The target is a type II toxin-antitoxin system RelE/ParE family toxin from Haloferacales.

Target sequence: MSVARLKETLESLSKTVFEKQFRLDYQDLEDKVQEAVAEAIEELATEYLTEPWNHPQVKYIPDQGEIWRLKIGNQGKDIDHRIFFDINDEGLVFLTVEHRDHAYQS

Starting nanobody, numbered sequentially along the chain: QVQLQESGGGLVQPGGSLRLSCAASGTDFDSFFMGWYRQAPGKERELVASIIGDSVTRYAESVEGRFTISRDNVKNTLYLQMNSLKPEDTAMYYCRDFNSNSWGQGTQVTVSS

Backbone model:
Amino acid sequence: MSVARLKETLESLSKTVFEKQFRLDYQDLEDKVQEAVAEAIEELATEYLTEPWNHPQVKYIPDQGEIWRLKIGNQGKDIDHRIFFDINDEGLVFLTVEHRDHAYQS
Amino acid sequence: QVQLQESGGGLVQPGGSLRLSCAASGTDFDSFFMGWYRQAPGKERELVASIIGDSVTRYAESVEGRFTISRDNVKNTLYLQMNSLKPEDTAMYYCRDFNSNSWGQGTQVTVSS
Repeated sequence: MSVARLKETLESLSKTVFEKQFRLDYQDLEDKVQEAVAEAIEELATEYLTEPWNHPQVKYIPDQGEIWRLKIGNQGKDIDHRIFFDINDEGLVFLTVEHRDHAYQS
Repeated sequence: QVQLQESGGGLVQPGGSLRLSCAASGTDFDSFFMGWYRQAPGKERELVASIIGDSVTRYAESVEGRFTISRDNVKNTLYLQMNSLKPEDTAMYYCRDFNSNSWGQGTQVTVSS
């Protein structure tokens, strides 16, 4: 997995894809969480689109199927959520969003 | 393929209003994240309004309180209601679907006496 190759892919496609599960997760969020998630999505899809790893709340999670995580909010607060996304030949792909206490559960 | 076509631009006096439309067509159109950009001569294209899902809207500071983004999922149409227009709003306005990275050809808005 090469950062340079991922950057070329994101620059070429400039696409932000939302998987069905992400849409269902998002729909079920409380209004204030939806607003925080929407802000983070926009920031990632515009300001950080070609280099999402430069976002201070983004982390690569190799143990979870080699996906990426964007942290939203603060630990132990109402807004303490994780957006999980992938970078592949479809672009920047949003997979799921859930509260920290439920994230990483199967 | 998603195709986008803007309409509703024109010449208007300061303080006036315009409503832009962006008609989406193509098989299986279903966009979760859409927005309106604008580009004035000699400037970079900037995002002025976005809508995520059915209800969450966001605005650039320069247009907040004056512009309203909305969508009609039956007509597959995105709207931008522009009130209290200023000369600084003069630009080519573009609709974008972030999912497919599709853009319209743009509609010109000119605010002048």

All structures and binding effects described here are computed predictions, not experimental measurements.

Round 1 makes R58K in the binder's CDR2, which is predicted to diminish binding. Arginine lies along the target's helix at A38, E39 and E42, forming a salt bridge with E42. Lysine only rests against E42, and the binder's S50 also loses its hydrogen bond to that glutamate. Despite new hydrogen bonds elsewhere, positive charge alone seems a poor substitute for arginine's reach and broad tip. The starting design remains the template.

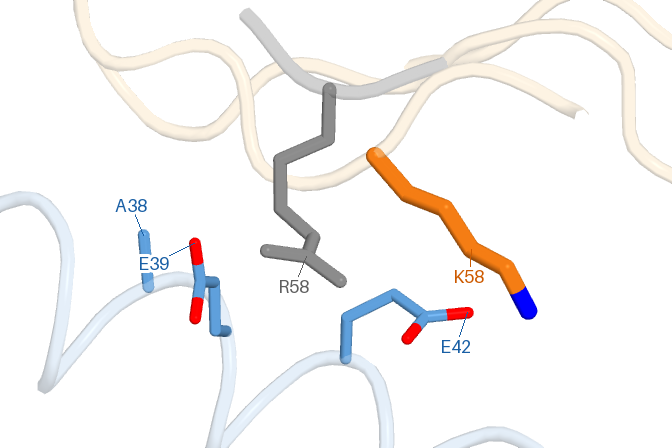
R58K beside target A38, E39 and E42, with the old side chain gray, the new one orange and target residues blue. These views use one predicted model apiece and draw its polar contacts as dashes; the text follows the consensus of the predictions, so the two can differ.

Round 2 combines F32I and F33L in CDR1 with R96K in CDR3, and is predicted to diminish binding sharply. In the template, F32 nestles against target F18, F22, R23 and Y26, F33 covers target F18, I41 and E42, and R96 hydrogen-bonds to the backbone of target S14. The variant has no reliable placement. Losing both rings is a plausible cause, though the edits are not separated.

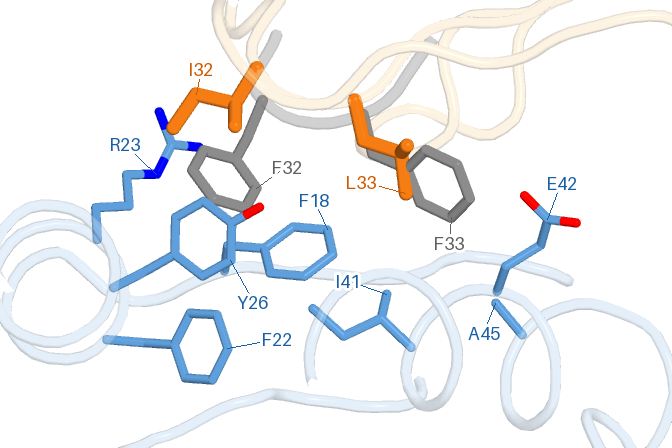
F32I and F33L laid onto the template's pose, near target F18, F22, Y26 and I41.

In round 3, F33T alone is predicted to diminish binding severely, again leaving the binding position uncertain. Small, polar threonine probably cannot fill the space that the ring occupies between the target's strand at F18 and helix at I41.

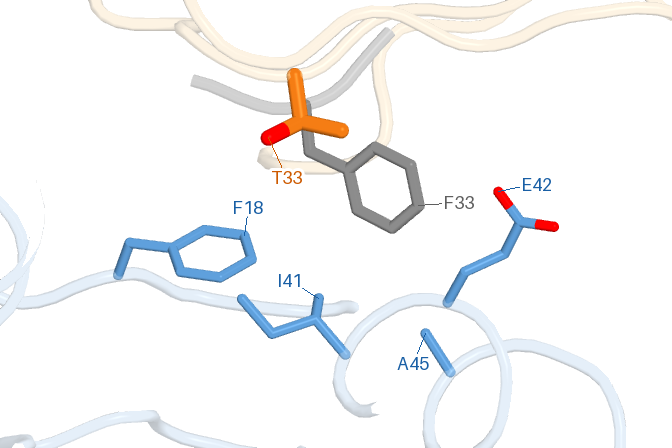
F33T laid onto the template's pose, near target F18, I41 and E42.

Round 4 tries D30N, F33I and S100I, with a large predicted drop in binding. The edits remove the charge that pairs with target R23, take away the ring at binder position 33 and add bulk beside target K15. No dependable complex emerges. Given round 3, the missing ring may be explanation enough.

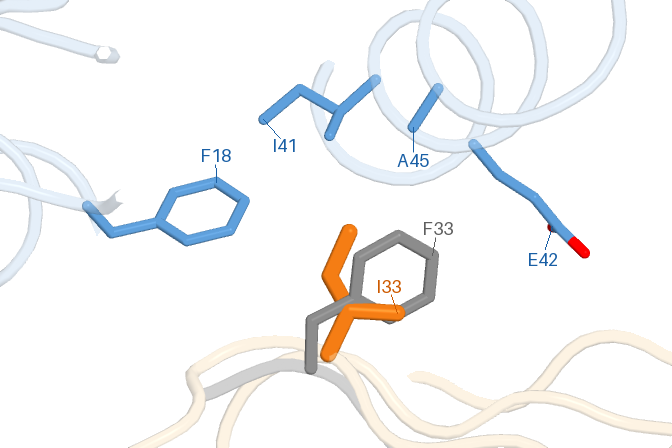
F33I near target F18, I41, E42 and A45.

R58S, N99A and S100G, in round 5, are predicted to diminish binding. Serine only grazes target E42, giving up the salt bridge and the contacts with A38 and E39. The two CDR3 positions touch the target's strand lightly both before and after, so the loss of arginine is the likelier cause.

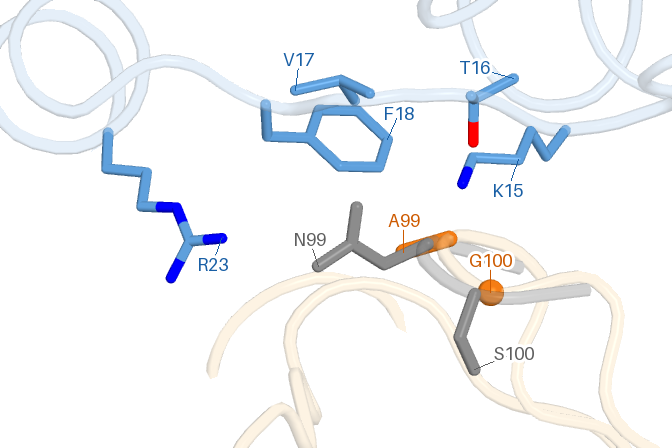
N99A and S100G beside the target strand from K15 to F18.

Round 6 brings D30T, I52L and V56Q, which together are predicted to boost binding. In CDR2, L52 keeps isoleucine's contacts with target Y26, A38 and I41 and also reaches F18. Q56 stays against target Q34 and E35 and adds a hydrogen bond to the backbone of D31, which valine's side chain cannot do. These gains apparently outweigh T30's loss of the salt bridge to target R23. This variant becomes the template.

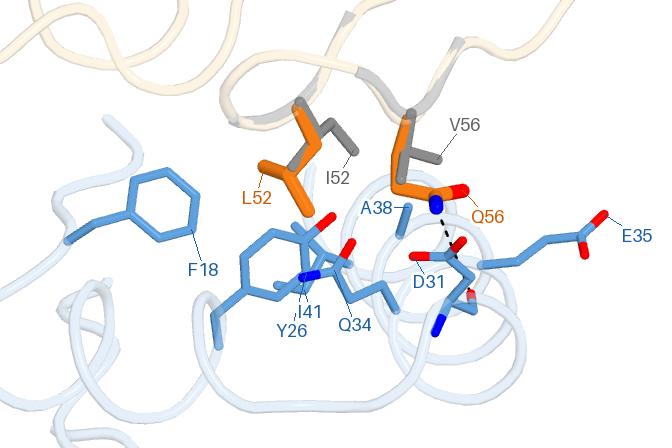
V56Q and I52L among target F18, Y26, D31, Q34 and A38.

For round 7, L52I with Q56H is predicted to diminish binding greatly. L52's hydrophobic contacts and Q56's hydrogen bond to target D31 give way to a complex that cannot be modelled with confidence. Isoleucine served in the starting design, so suspicion falls on histidine, whose rigid ring may not follow glutamine's path to the backbone.

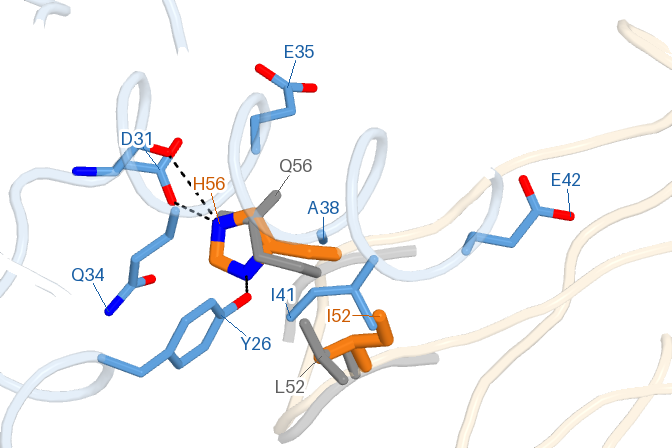
Q56H and L52I near target Y26, D31, Q34 and A38.

The single edit of round 8, N99G, is predicted to boost binding. Asparagine only brushes the target's strand from K15 to F18, whereas glycine makes a main-chain hydrogen bond with T16, as the binder's F98 already does. Binder F33 now touches T16 too. Removing the side chain probably lets CDR3 settle closer to the strand. G99 joins the template.

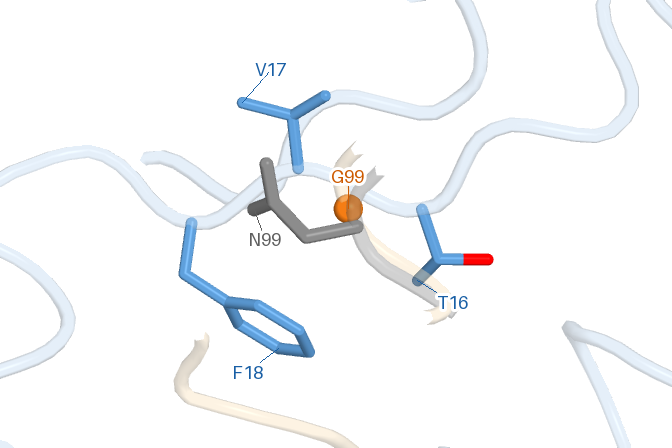
N99G beside target T16, V17 and F18.

Round 9 tests Q56Y, G99Q and N101I, and the set is predicted to diminish binding steeply. Each edit alters a residue that hydrogen-bonds to the target's backbone: Q56 at D31, G99 at T16 and N101 at L13. With no trustworthy structure for the variant, the damage cannot be apportioned.

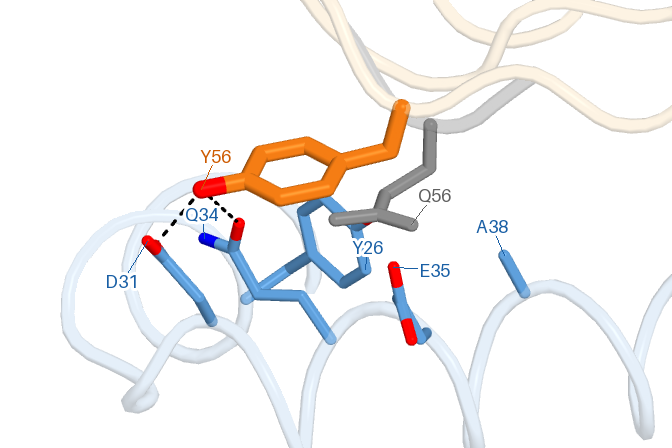
Q56Y near target Y26, D31, Q34 and E35.

In round 10, T30D and S31L in CDR1 are predicted to boost binding. Aspartate restores the salt bridge to target R23, where threonine had no consistent contact. Neither serine nor leucine at binder position 31 holds a contact, and L52 slips away from target I41. The recovered charge pair is the natural explanation, although an indirect effect of L31 is possible. Both edits enter the template.

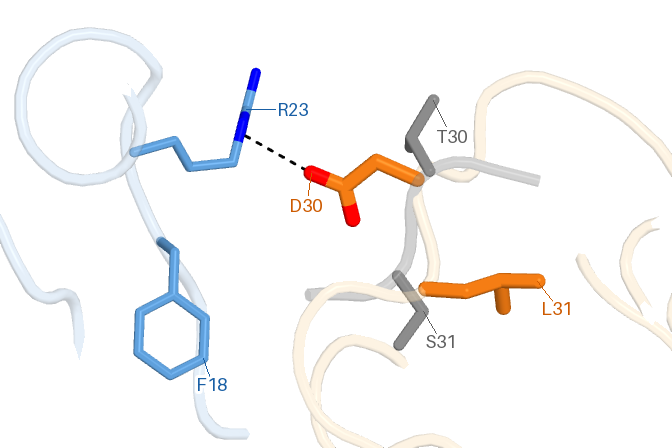
T30D and S31L near target F18 and R23.

Round 11 pairs L52N with F98Y and is predicted to diminish binding heavily, with no convincing docked arrangement. L52 sits against target F18, Y26 and A38, a largely nonpolar patch likely to suit asparagine poorly. F98 bonds to target T16 through its backbone, so the contacts do not show what an added hydroxyl would do.

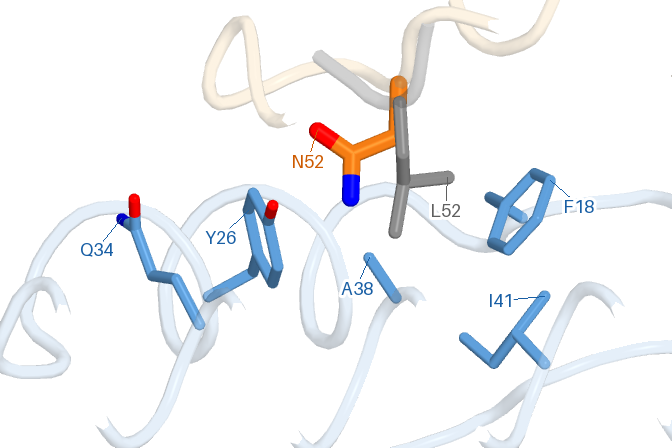
L52N laid onto the template's pose, near target F18, Y26 and A38.

F33N, R96V and F98Y make up round 12, which is predicted to diminish binding drastically. The nanobody leaves its contacts around target S14, F18 and E42 for a different pose. N33 meets target I67 and T96, V96 meets P62, and Y98 lies against P62, E66 and I67. New hydrogen bonds to target T96 and E66 apparently do not make up for the original interface.

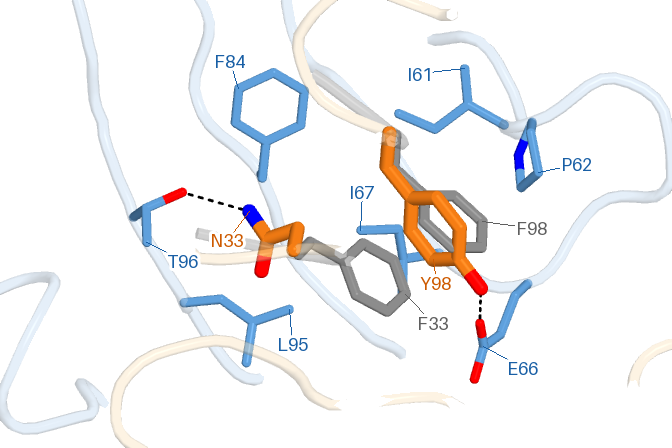
F33N and F98Y near target P62, E66, I67 and T96, with the old binder laid onto the new pose.

Round 13, F32Y with G99N, is predicted to diminish binding considerably. Y32 keeps target F18 and R23 but loses F22 and Y26, suggesting that this aromatic cluster has little room for a hydroxyl. N99 still hydrogen-bonds to the backbone of target T16, yet it undoes the edit favored in round 8. The binder's R96 also loses its bond to target S14.

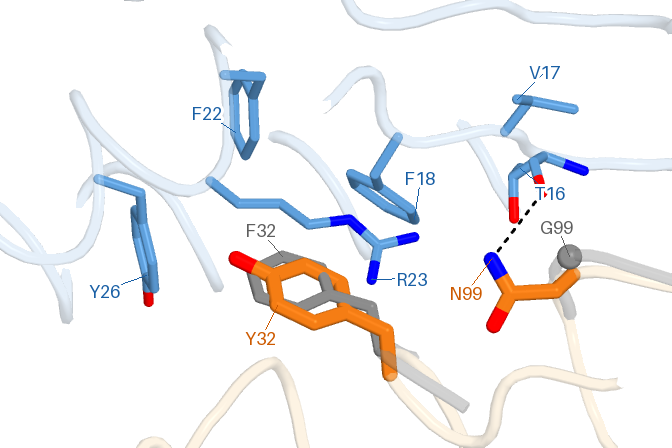
F32Y and G99N near target T16, F18, F22, R23 and Y26.

With S55P and F98H, round 14 is predicted to diminish binding by a wide margin. Proline skims target Q34 as serine did, and H98 preserves the main-chain bond with target T16. Binder R58 loses its packing against E42, while L52 and Q56 gain contacts. These modest shifts do not explain so large a drop.

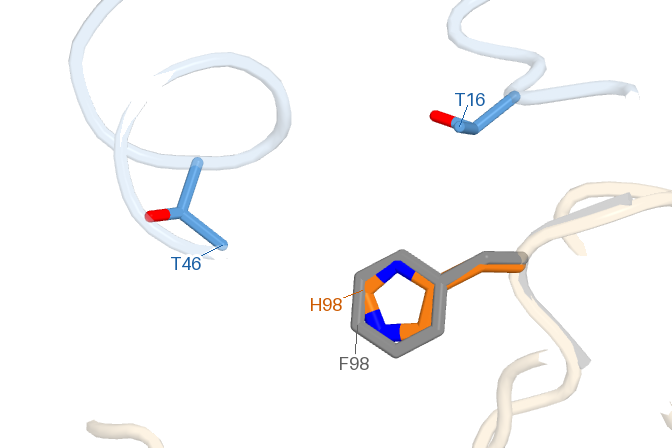
F98H near target T16 and T46.

Round 15 introduces R58S, F98Y and G99L, and is predicted to diminish binding strongly. The model cannot settle on a placement. The edits remove the salt bridge to target E42 and alter both residues that pair with the backbone of target T16, where leucine may crowd the close approach that glycine allows.

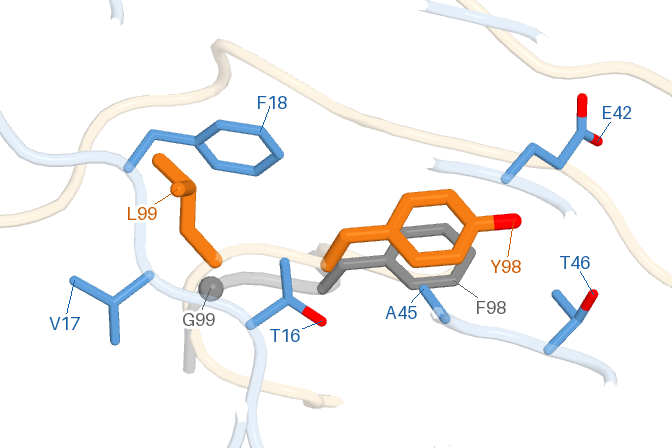
F98Y and G99L near target T16, V17, F18 and T46.

In round 16, F32L and L52V are predicted to diminish binding markedly. L32 retains target F18, F22 and Y26 but misses R23. The shorter V52 touches target I41 but gives up F18 and the backbone hydrogen bond to Y26. Binder R96 and F98 also lose their bonds to target S14 and T16, so smaller hydrophobic side chains may unsettle the whole interface.

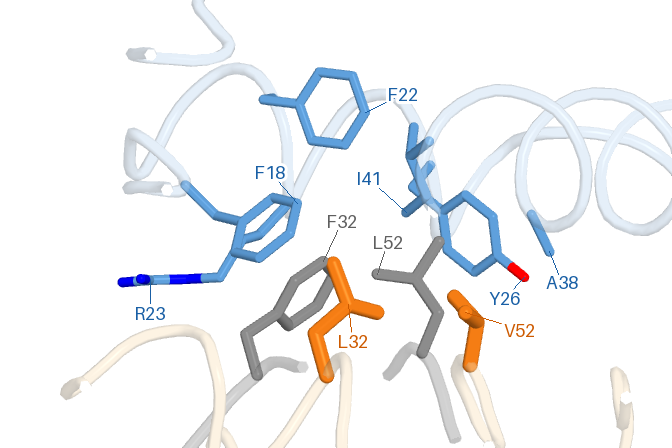
F32L and L52V among target F18, F22, R23, Y26 and A38.

Round 17 makes F33Y and L52I, and predicted binding is essentially unchanged. Y33 keeps phenylalanine's contacts, reaches target A45 and hydrogen-bonds to E42. However, I52 loses target F18 and Y26 while picking up I41, and binder R58 trades its E42 salt bridge for a bond to the backbone of E35. Gains and losses may cancel, and the template stays.

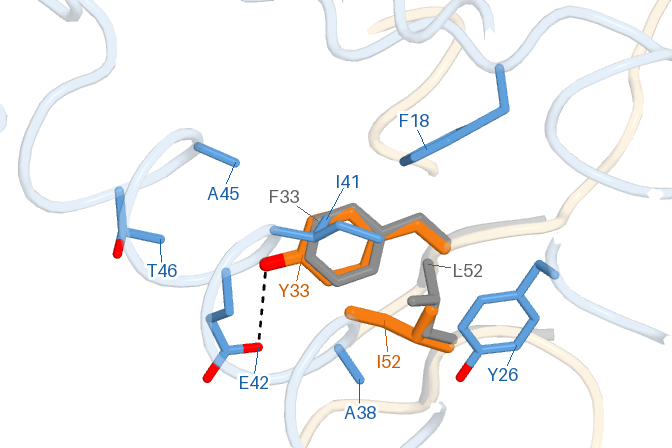
F33Y and L52I near target F18, Y26, I41, E42 and A45.

Round 18 applies F33G, F98H and G99N, which are predicted to diminish binding substantially. The pose shifts, and G33 holds none of the ring's contacts. H98 and N99 no longer pair with target T16, instead touching L10 and grazing F18, respectively. CDR2 loses its hydrogen bonds to target E42 and Y26. This fits a need for an aromatic residue at binder position 33, though all three edits may contribute.

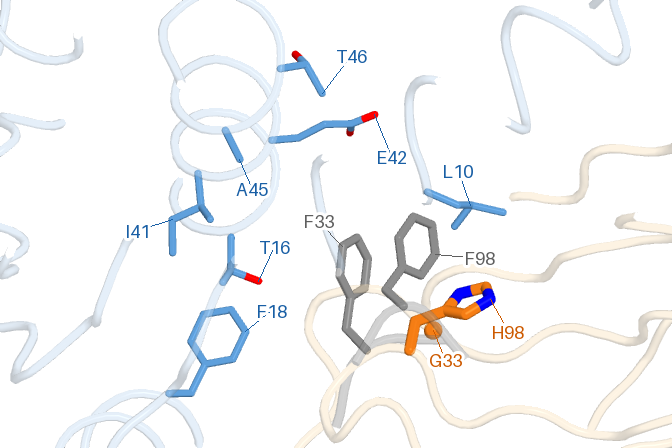
F33G and F98H near target L10, T16, F18, I41 and E42.

The best design overall is the template from round 10, carrying S31L, I52L, V56Q and N99G. It has a confidently modelled interface and is predicted to bind far better than the start.

Final sequence: QVQLQESGGGLVQPGGSLRLSCAASGTDFDLFFMGWYRQAPGKERELVASILGDSQTRYAESVEGRFTISRDNVKNTLYLQMNSLKPEDTAMYYCRDFGSNSWGQGTQVTVSS

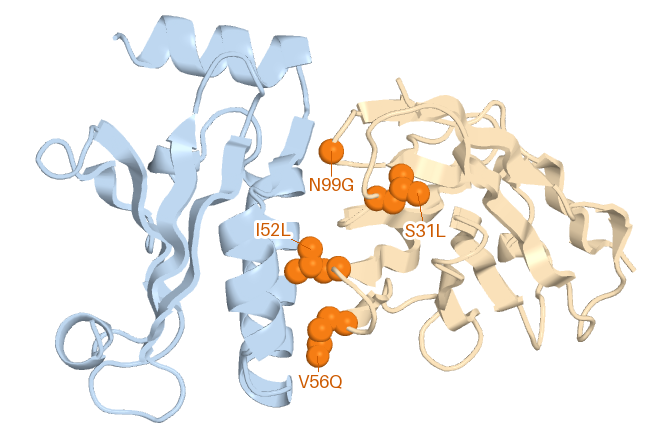
The final complex, with the target pale blue, the binder pale orange and side chains that differ from the start as orange spheres.

Against this target, the predictions favor a hydrophobic core around target F18, F22, Y26, A38 and I41. The binder supplies phenylalanine at 32, an aromatic ring at 33 (phenylalanine, or tyrosine alongside I52) and leucine at 52, where isoleucine can also serve. Around that core, they favor binder D30 opposite target R23, binder R58 and S50 bonding to target E42 with L47 alongside, and binder Q56 reaching the backbone of target D31. In CDR3, they favor F98 and a compact G99 pairing with the backbone of target T16, while R96 and N101 bond to the backbone at S14 and L13.

The clearest things to avoid are losing the ring at binder position 33 and replacing R58, even with lysine. Variants that replace F32 or F98, put valine or asparagine at 52, add a ring at 56 or enlarge G99 also fare poorly in the predictions, although those edits come only in combination with others.